Target, the GGDEF domain of the diguanylate cyclase DgcS from Shewanella oneidensis: GSVSLIVLDLDNFKKLNDKYGHKCGDYILKEFGDIIRSSIRSTDQAFRIGGDEFVVIVQGNIHAAGLLCERIVSATNTHASFHQFGVSCSLGAAEASETMEAEQLYEQADKTLYQAKASGRNCYKLSPT

Starting binder, a nanobody (VHH): QVQLVETGGGLVQPGGSLRLSCTASGFSLFFYSMNWVRQAPGKGLEWLSGINPLGNSTSYADSVKGRFTISRDNAKNTLYLQMNSLQPDDTAVYFCARPSGLSIDFDLASLDYWGQGTQVTVSS

The two are predicted to dock like this:
């Protein structure tokens, strides 16, 4: 079956740490991780790959990845602490071709994430198939 | 099937160097933080070093800081540990291990899959 990748990044995370301190930043990272865990299915896998960057491997096509993106963005927008601290997330998703290696798929999703950030943040974008 | 295989162990004189490799099969290392852990004879597990998925953040136990260097080559699906200035106290079985996906804290409690280990012996 199809496999897709979502790359997720917290918007303005450096500003959060600068304004409220690293303990607040750590709290938001934990809450974001919990949102991701509660949003994915057992067949999906989630990874934290950097300070504020996360990845989800979705067992599904780009449409399934889009539904998951929508759930995560919605969950962060309704989260009291994200609202209180002015934090949001941006996501980019891409669907693997048959010959695509993990690094290539990541690069496609990361490029799409950049487009989400450039379009105003607090949203997701899906790579054309 | 998921597999981690360590190589590069052996007998070395005090002050010598070894480079350990850990090759993954059945999964891609690209998204995992990876770790080295050792177990000396008759002792418990000791976490040594960790490296994040992108390879741009590393951490070391005080016991090996400055002597050991962790690195990864994601294209080869391989993790490395360069060990310099080895001493008899470094004699142990060395394991590579991965955590669950969302854990990036470098600690023993997060590690959910381990290789079989490779023996390093430093003769006095």
């Amino acid at each position: 079956g199809s496999v897709s990748l979502i790359v997720l990044d917290l918007d303005n995370f450096k500003k959060l740490n600068d304004k409220y301190g690293h303990k607040c930043g750590d709290y938001i990272l934990k809450e974001f991780g919990d949102i991701i865990r509660s949003s994915i299915r057992s067949t999906d896998q989630a990874f934290r790959i950097g300070g504020d960057e996360f990845v989800v491997i979705v067992q599904g096509n780009i449409h399934a990845a889009g539904l998951l993106c929508e759930r995560i963005v919605s969950a962060t927008n309704t989260h009291a602490s994200f609202h209180q601290f002015g934090v949001s997330c941006s996501l980019g998703a891409a669907e693997a071709s048959e010959t695509m290696e993990a690094e290539q798929l990541y690069e496609q999703a990361d490029k799409t994430l950049y487009q989400a950030k450039a379009s105003g943040r607090n949203c997701y974008k899906l790579s054309p198939t | 099937q998921v597999q981690l295989v360590e190589t590069g162990g052996g007998l070395v004189q005090p002050g010598g160097s070894l480079r350990l490799s850990c090759t993954a099969s059945g999964f891609s290392l690209f998204f995992y933080s990876m770790n080295w852990v050792r177990q000396a004879p008759g002792k418990g597990l000791e976490w040594l070093s960790g490296i994040n998925p992108l390879g741009n953040s590393t951490s070391y136990a005080d016991s090996v800081k400055g002597r050991f260097t962790i690195s990864r080559d994601n294209a080869k699906n391989t993790l490395y540990l360069q060990m310099n200035s080895l001493q008899p106290d470094d004699t142990a079985v060395y394991f590579c291990a991965r955590p669950s996906g969302l854990s990036i804290d470098f600690d023993l409690a997060s590690l959910d899959y381990w290789g079989q280990g490779t023996q390093v012996t430093v003769s006095s």

The site centres on the target strand running from Gln45 to Arg48, with the loop after it and the neighbouring strands and helices. The nanobody's CDR1 covers a hydrophobic patch around target Phe47, CDR2 meets target Ile49, and CDR3 lies along the strand. Residues are numbered sequentially along each chain, not by an antibody scheme, and mutations are always the binder's. All structures and binding changes here are computed predictions, not lab measurements.

## Variant 1: F30E+F31M+G101A

In the starting design, binder Phe30 rests on target Ala102, Glu103 and Tyr106, and binder Phe31 on target Leu5, Phe47, Val55, Ile57 and Ala102. Binder Gly101 shares a backbone hydrogen bond with target Arg48.

The predicted consequence of changing all three is much weaker binding. No reliable pose emerges. Losing both aromatic rings from a largely nonpolar surface is a plausible cause, though the mutations cannot be separated.

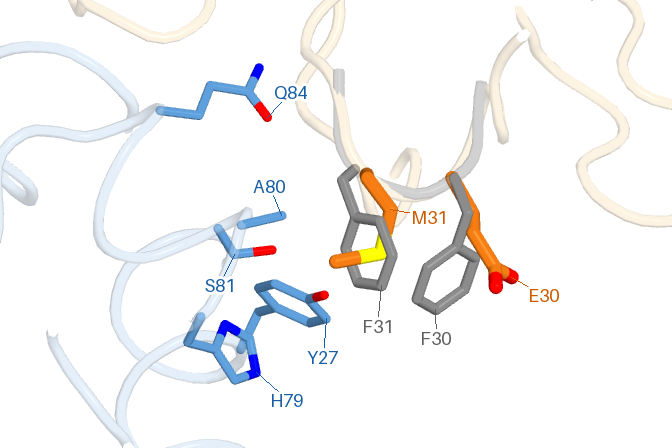
F31M and F30E, with the old binder overlaid on the new pose, old side chains in gray, new ones in orange, and target Tyr27, His79, Ala80, Ser81 and Gln84 in blue. Each close-up shows one of several predicted models, with close polar atoms joined by dashes; only those that persist from model to model count as bonds in the text.

## Variant 2: S57R+G101A+I104G

Binder Ser57 in CDR2 has no stable contact, while Gly101 and Ile104 in CDR3 both meet target Arg48.

Relative to the starting design, this variant probably binds far worse. Its placement is uncertain. The CDR3 changes may loosen the hold on the strand, but no mutation can be blamed individually.

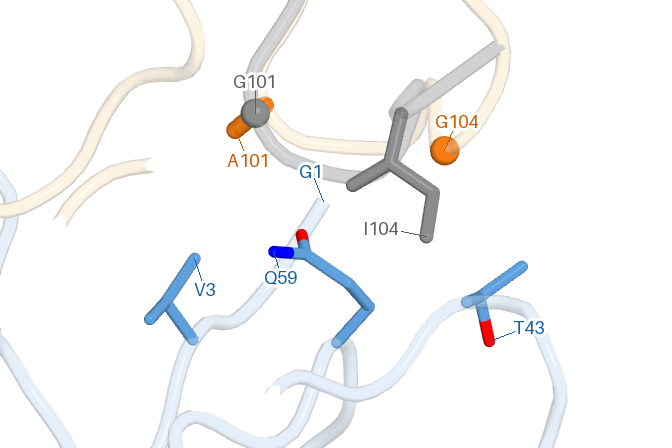
G101A and I104G, with the old binder overlaid on the new pose, near target Gly1, Val3, Thr43 and Gln59.

## Variant 3: L102D

Leu102 in CDR3 nestles among target Arg37, Ala46, Phe47 and Phe54.

The L102D variant is expected to lose much of its affinity. It finds no dependable pose. Burying a carboxylate among mostly nonpolar groups likely costs more than the nearby arginine can repay.

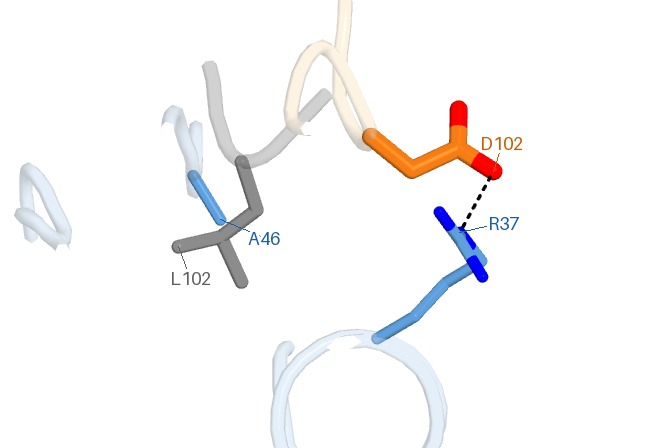
L102D, with the old binder overlaid on the new pose, near target Arg37 and Ala46.

## Variant 4: I104Y

Ile104 in CDR3 leans only on target Arg48.

With I104Y, predicted binding improves, and this variant becomes the current lead. The tyrosine keeps that contact and reaches target Gly50 and Gly51, although binder Phe31 leaves target Ala102. A broad ring probably suits the exposed backbone of this glycine loop.

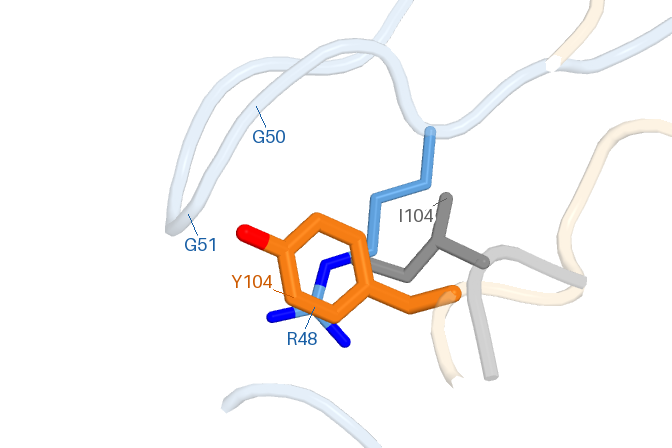
I104Y with target Arg48, Gly50 and Gly51.

## Variant 5: G101A+Y104V

Binder Gly101 bonds to the backbone of target Arg48, and binder Tyr104 covers target Arg48, Gly50 and Gly51.

Against the current lead, the pair probably binds far worse. Binder Ala101 touches target Phe47 but loses the backbone bond, and the valine reaches only target Arg48. Binder Tyr32 also loses its hydrogen bond to target Gln45. These losses apparently outweigh gains such as a backbone bond from binder Leu102 to target Ala46.

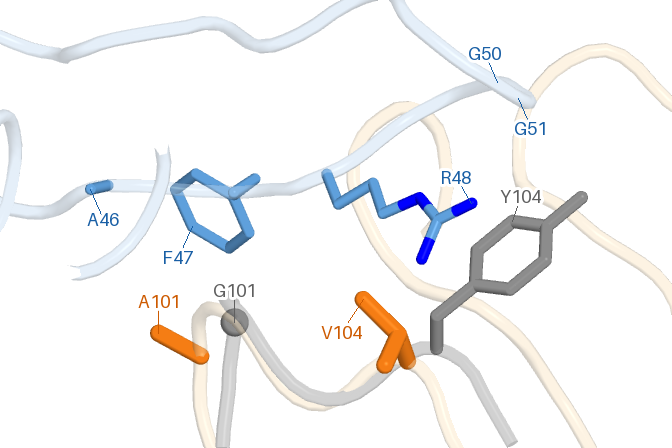
Y104V and G101A with target Ala46, Phe47, Arg48, Gly50 and Gly51.

## Variant 6: A109S

Ala109 in CDR3 makes no lasting contact with the target.

The A109S variant is predicted to lose affinity. The serine makes no lasting contact either. CDR2 gains contacts with target Ile49, while CDR1 loses its bond to target Gln45 and some packing on target Tyr106. The effect may be indirect, and the contacts do not clearly explain it.

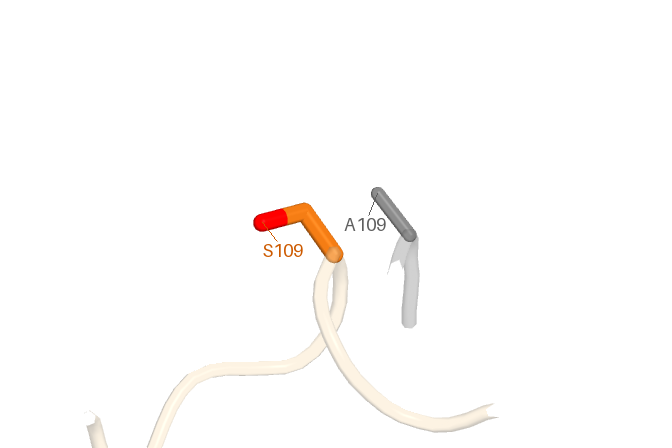
A109S, with no target residue close enough to draw.

## Variant 7: Y104G

Binder Tyr104 lies across target Arg48, Gly50 and Gly51.

With Y104G, modelled binding worsens sharply. The nanobody can no longer be placed reliably. Glycine removes the ring's packing surface and probably makes CDR3 more flexible.

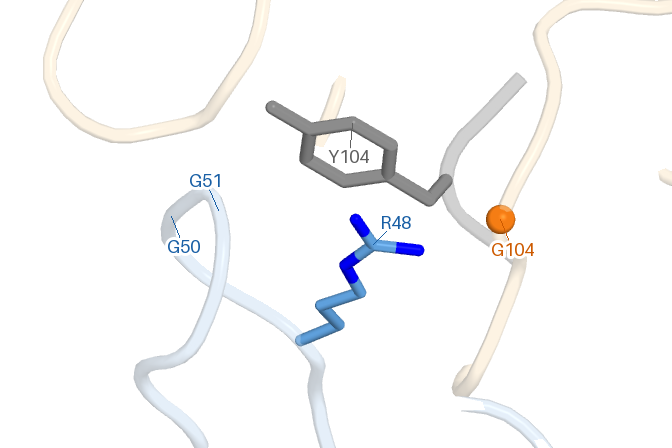
Y104G with target Arg48, Gly50 and Gly51.

## Variant 8: F31Y

In the current lead, Phe31 of CDR1 sits among target Leu5, Phe47, Val55, Ile57 and Tyr106.

Relative to that lead, F31Y probably binds far worse. No convincing pose is found. The only addition is a hydroxyl, which suggests that this greasy pocket lacks either the room or a hydrogen-bond partner for it.

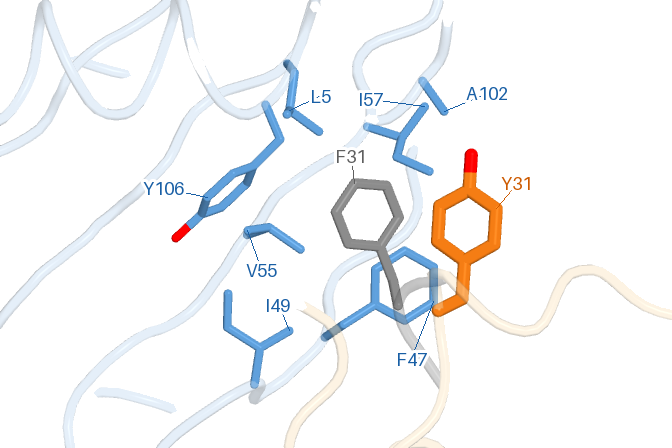
F31Y with target Leu5, Phe47, Ile49, Val55, Ile57, Ala102 and Tyr106.

## Variant 9: L54K+P99A+G101P

Leu54 in CDR2 and Pro99 in CDR3 have no stable target contacts. Binder Gly101 holds the backbone bond to target Arg48.

This variant is expected to gain affinity, and all three mutations join I104Y in the current lead. Binder Lys54 forms a salt bridge with target Glu53 and a hydrogen bond to target Tyr106. Binder Pro101 keeps the backbone bond and adds packing against target Phe47, while binder Ala99 stays off the interface. The charge pair and a stiffer CDR3 may both contribute.

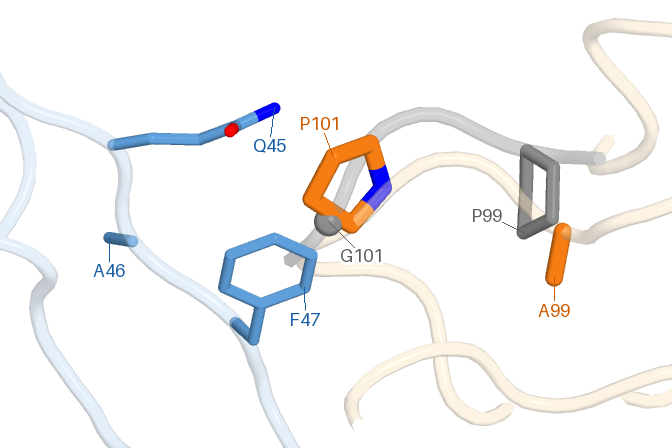
G101P and P99A with target Gln45, Ala46 and Phe47.

## Variant 10: Y32M+N52V+P53A

Binder Tyr32 hydrogen-bonds to target Gln45 and rests on target Phe47. In CDR2, Pro53 lies against target Ile49, which binder Asn52 only grazes.

The computed consequence is weaker binding. The methionine keeps the packing but loses the hydrogen bond. CDR2 gains backbone bonds to target Ile49 and contact with target Gly50, but binder Lys54 loses its bond to target Tyr106, and binder Tyr104 leaves target Arg48. The closer CDR2 fit seems to come at the expense of other contacts.

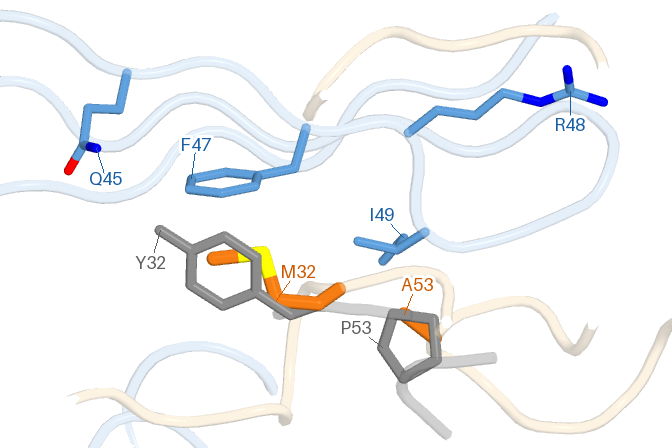
P53A and Y32M with target Gln45, Phe47, Arg48 and Ile49.

## Variant 11: G55S+N56R

Gly55 and Asn56 in CDR2 have no steady partner on the target.

Compared with the current lead, the pair probably binds about the same, and it is not carried forward. Neither new side chain engages the target. Shifts elsewhere may cancel: binder Asn74 gains a hydrogen bond to target Glu103 as binder Lys54 loses its bond to target Tyr106.

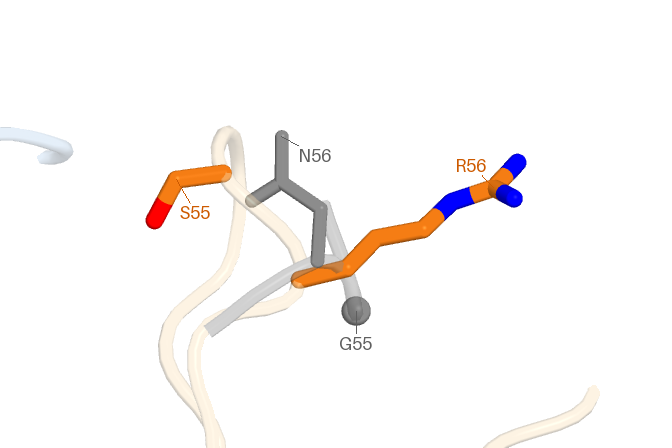
G55S and N56R, with the old binder overlaid on the new pose and no target residue close enough to draw.

## Variant 12: K54Q

Binder Lys54 pairs with target Glu53 and hydrogen-bonds to target Tyr106.

The K54Q variant is predicted to lose affinity. Glutamine hydrogen-bonds to both partners but cannot form a salt bridge, which suggests that the positive charge matters. Binder Leu102 also slips away from target Arg37 and Phe54.

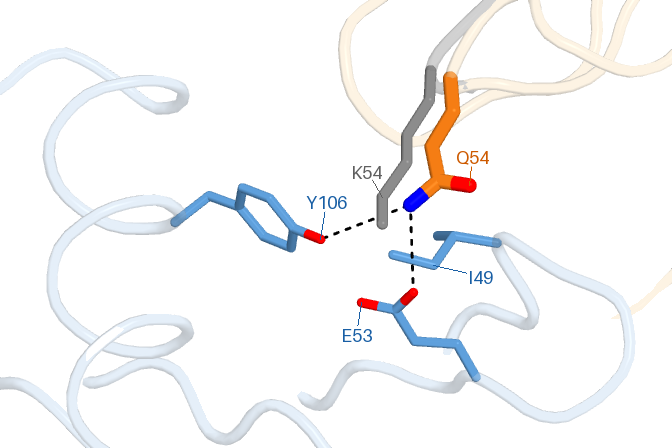
K54Q with target Ile49, Glu53 and Tyr106.

## Variant 13: S33W+S103I

Ser33 in CDR1 has no stable contact, and Ser103 in CDR3 only brushes target Arg48.

With both mutations, predicted binding improves, and they enter the current lead. Binder Trp33 hydrogen-bonds to the backbone of target Arg48, and the backbone of binder Ile103 bonds to the same residue. Binder Tyr104 gains contact with target Phe54. The larger side chains may settle the loops around the arginine, though their separate shares are unknown.

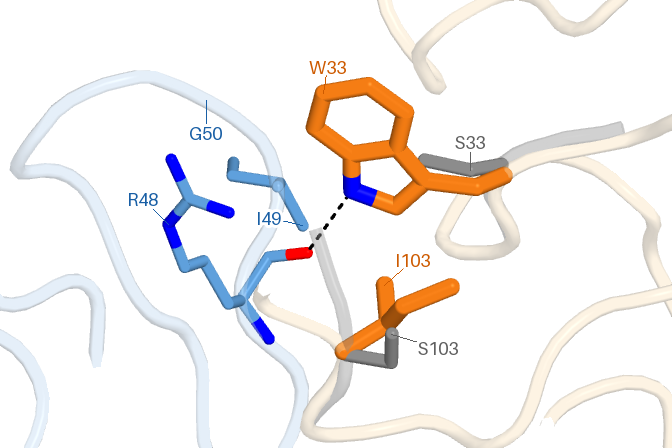
S33W and S103I with target Arg48, Ile49 and Gly50.

## Variant 14: F31L+N52W

Binder Phe31 now contacts target Leu5, Phe47, Ile49, Val55, Ile57 and Tyr106, while binder Asn52 skims target Ile49.

Relative to the current lead, this variant probably binds about equally well, and it is not kept. The leucine retains target Phe47, Val55 and Ile57, and the tryptophan covers target Gly50 and Gly51. Binder Leu102 loses target Ala46 and Phe47. Either a smaller hydrophobe suffices in the pocket, or the tryptophan makes up the difference.

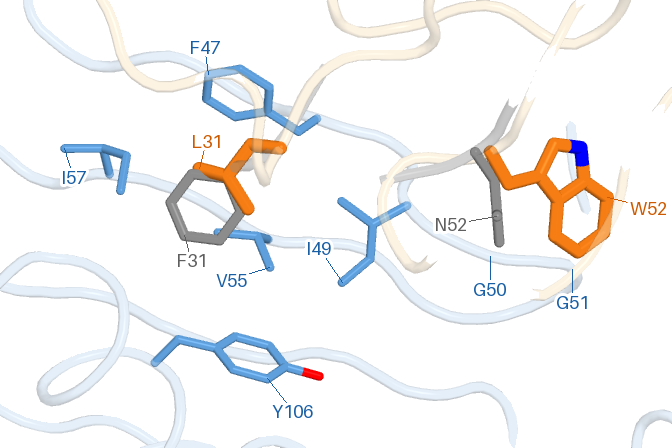
F31L and N52W with target Phe47, Ile49, Gly50, Gly51, Val55, Ile57 and Tyr106.

## Variant 15: Y104G

In the current lead, binder Tyr104 lies against target Leu29, Lys30, Arg48 and Phe54, a different setting from that in variant 7.

The Y104G variant is expected to lose a great deal of affinity. Glycine hardly reaches target Arg48, and binder Ile103 loses its bond to that residue. The ring probably supports the neighbouring backbone as well as supplying its own packing.

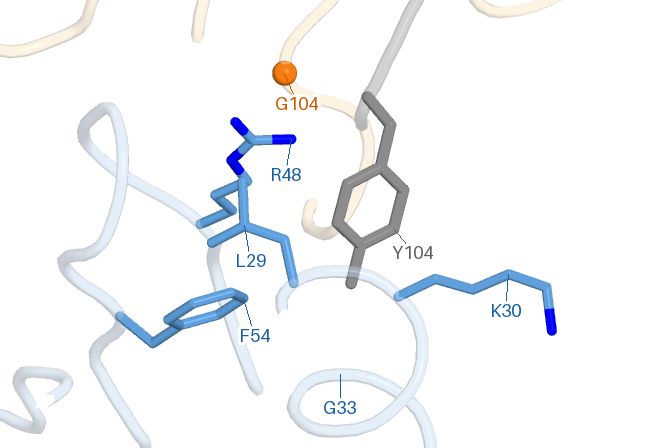
Y104G with target Leu29, Lys30, Gly33, Arg48 and Phe54.

## Variant 16: F30R+F31R+L102K

Binder Phe30 rests on the helix carrying target Tyr106, and binder Phe31 fills the adjacent pocket. Binder Leu102 touches target Arg37, Ala46, Phe47, Arg48 and Phe54.

The modelled consequence is far weaker binding. No trustworthy pose remains. Charged groups are costly to strip of water, so they likely suit these largely nonpolar surfaces poorly.

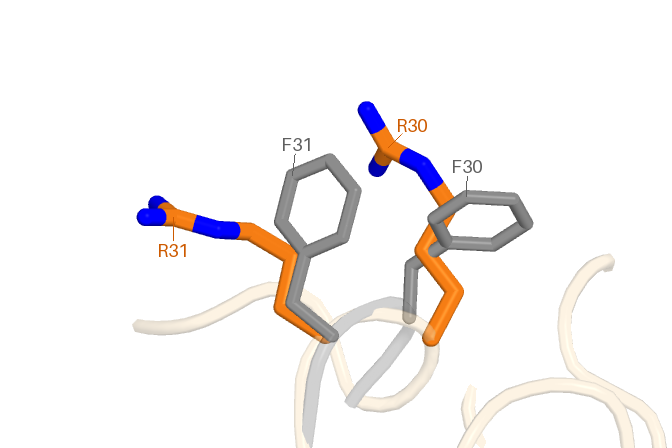
F31R and F30R, with the old binder overlaid on the new pose and no target residue close enough to draw.

## Variant 17: K54L+Y104G

Binder Lys54 engages target Glu53 and Tyr106, and binder Tyr104 meets target Leu29, Lys30, Arg48 and Phe54.

Against the current lead, the pair probably binds far worse. Leucine still touches target Tyr106 but makes neither polar interaction. Glycine gives up the ring's packing, and binder Pro101 and Ile103 lose their bonds to target Arg48. Y104G alone causes a large predicted loss, so the cost of K54L is unclear.

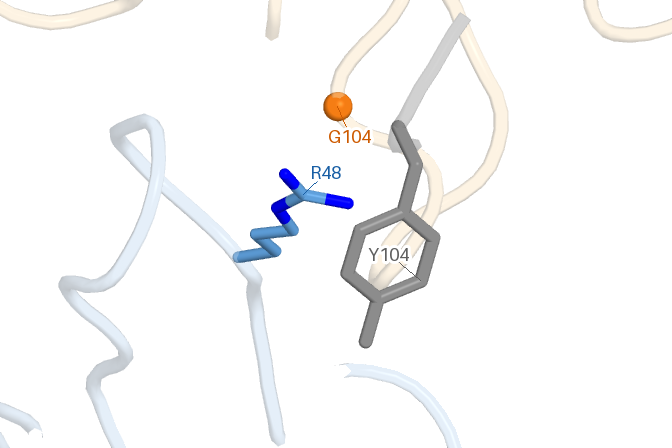
Y104G, with the old binder overlaid on the new pose, near target Arg48.

## Variant 18: S28I+Y32H+Y104I

In CDR1, Ser28 grazes target Ala102, and binder Tyr32 rests on target Phe47. Binder Tyr104 spans target Leu29, Lys30, Arg48 and Phe54.

This variant is predicted to lose affinity. The new CDR1 residues keep similar contacts. Binder Ile104 adds a backbone bond to target Arg48 but misses target Phe54, and binder Pro101 loses its backbone bond. Binder Asp105 also comes near target Asp26. Reduced packing and charge repulsion may both play a part.

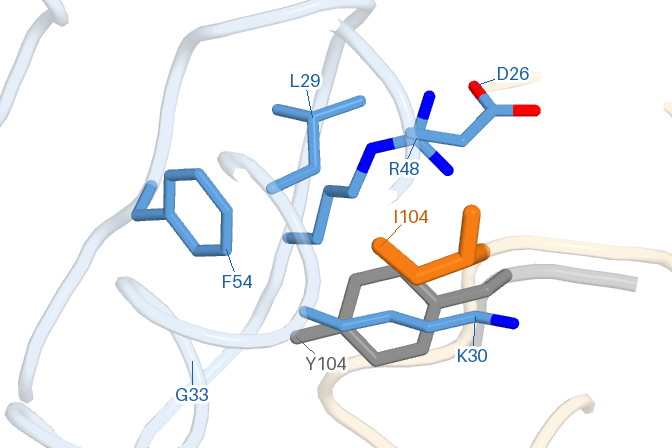
Y104I with target Asp26, Leu29, Lys30, Gly33, Arg48 and Phe54.

## The resulting design

The best design is variant 13, carrying S33W+L54K+P99A+G101P+S103I+I104Y. It is predicted to bind far better than the starting nanobody, with a confidently modelled interface.

Final sequence: QVQLVETGGGLVQPGGSLRLSCTASGFSLFFYWMNWVRQAPGKGLEWLSGINPKGNSTSYADSVKGRFTISRDNAKNTLYLQMNSLQPDDTAVYFCARASPLIYDFDLASLDYWGQGTQVTVSS

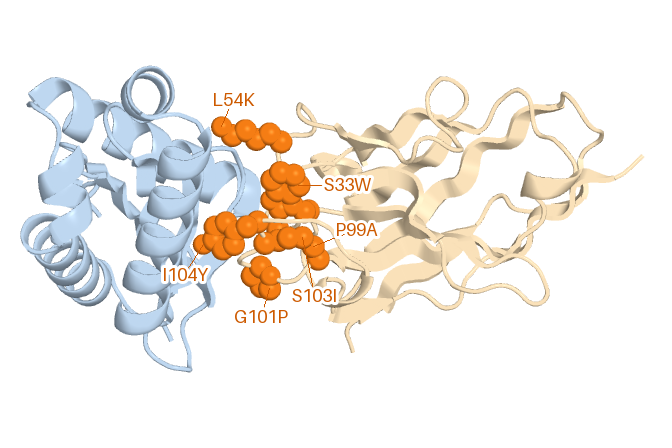
The whole final complex, with the target in pale blue, the binder in pale orange, and side chains that differ from the start as orange spheres.

## What the target wants

The predictions favor hydrophobic side chains at binder positions 30, 31 and 102: phenylalanine against the helix bearing target Tyr106, phenylalanine in the pocket around target Phe47, Val55 and Ile57, and leucine between target Arg37 and Phe54. Leucine is tolerated at position 31, at least alongside N52W. Binder position 104 does best with a large aromatic, tyrosine, and position 54 with a positive charge facing target Glu53.

They also favor hydrogen bonds around target Arg48, supplied by binder Trp33 and the backbones of binder Pro101 and Ile103, although none of these mutations is tested alone. Binder Tyr32 and Pro53 complete the packing on target Phe47 and Ile49.

The predictions argue against charge at the hydrophobic anchors, a hydroxyl on binder Phe31, a smaller side chain at position 104 and a neutral one at position 54. Every variant with G101A fares poorly, though each carries other mutations. Positions off the interface also need care: G55S+N56R leaves predicted binding about the same, but A109S weakens it.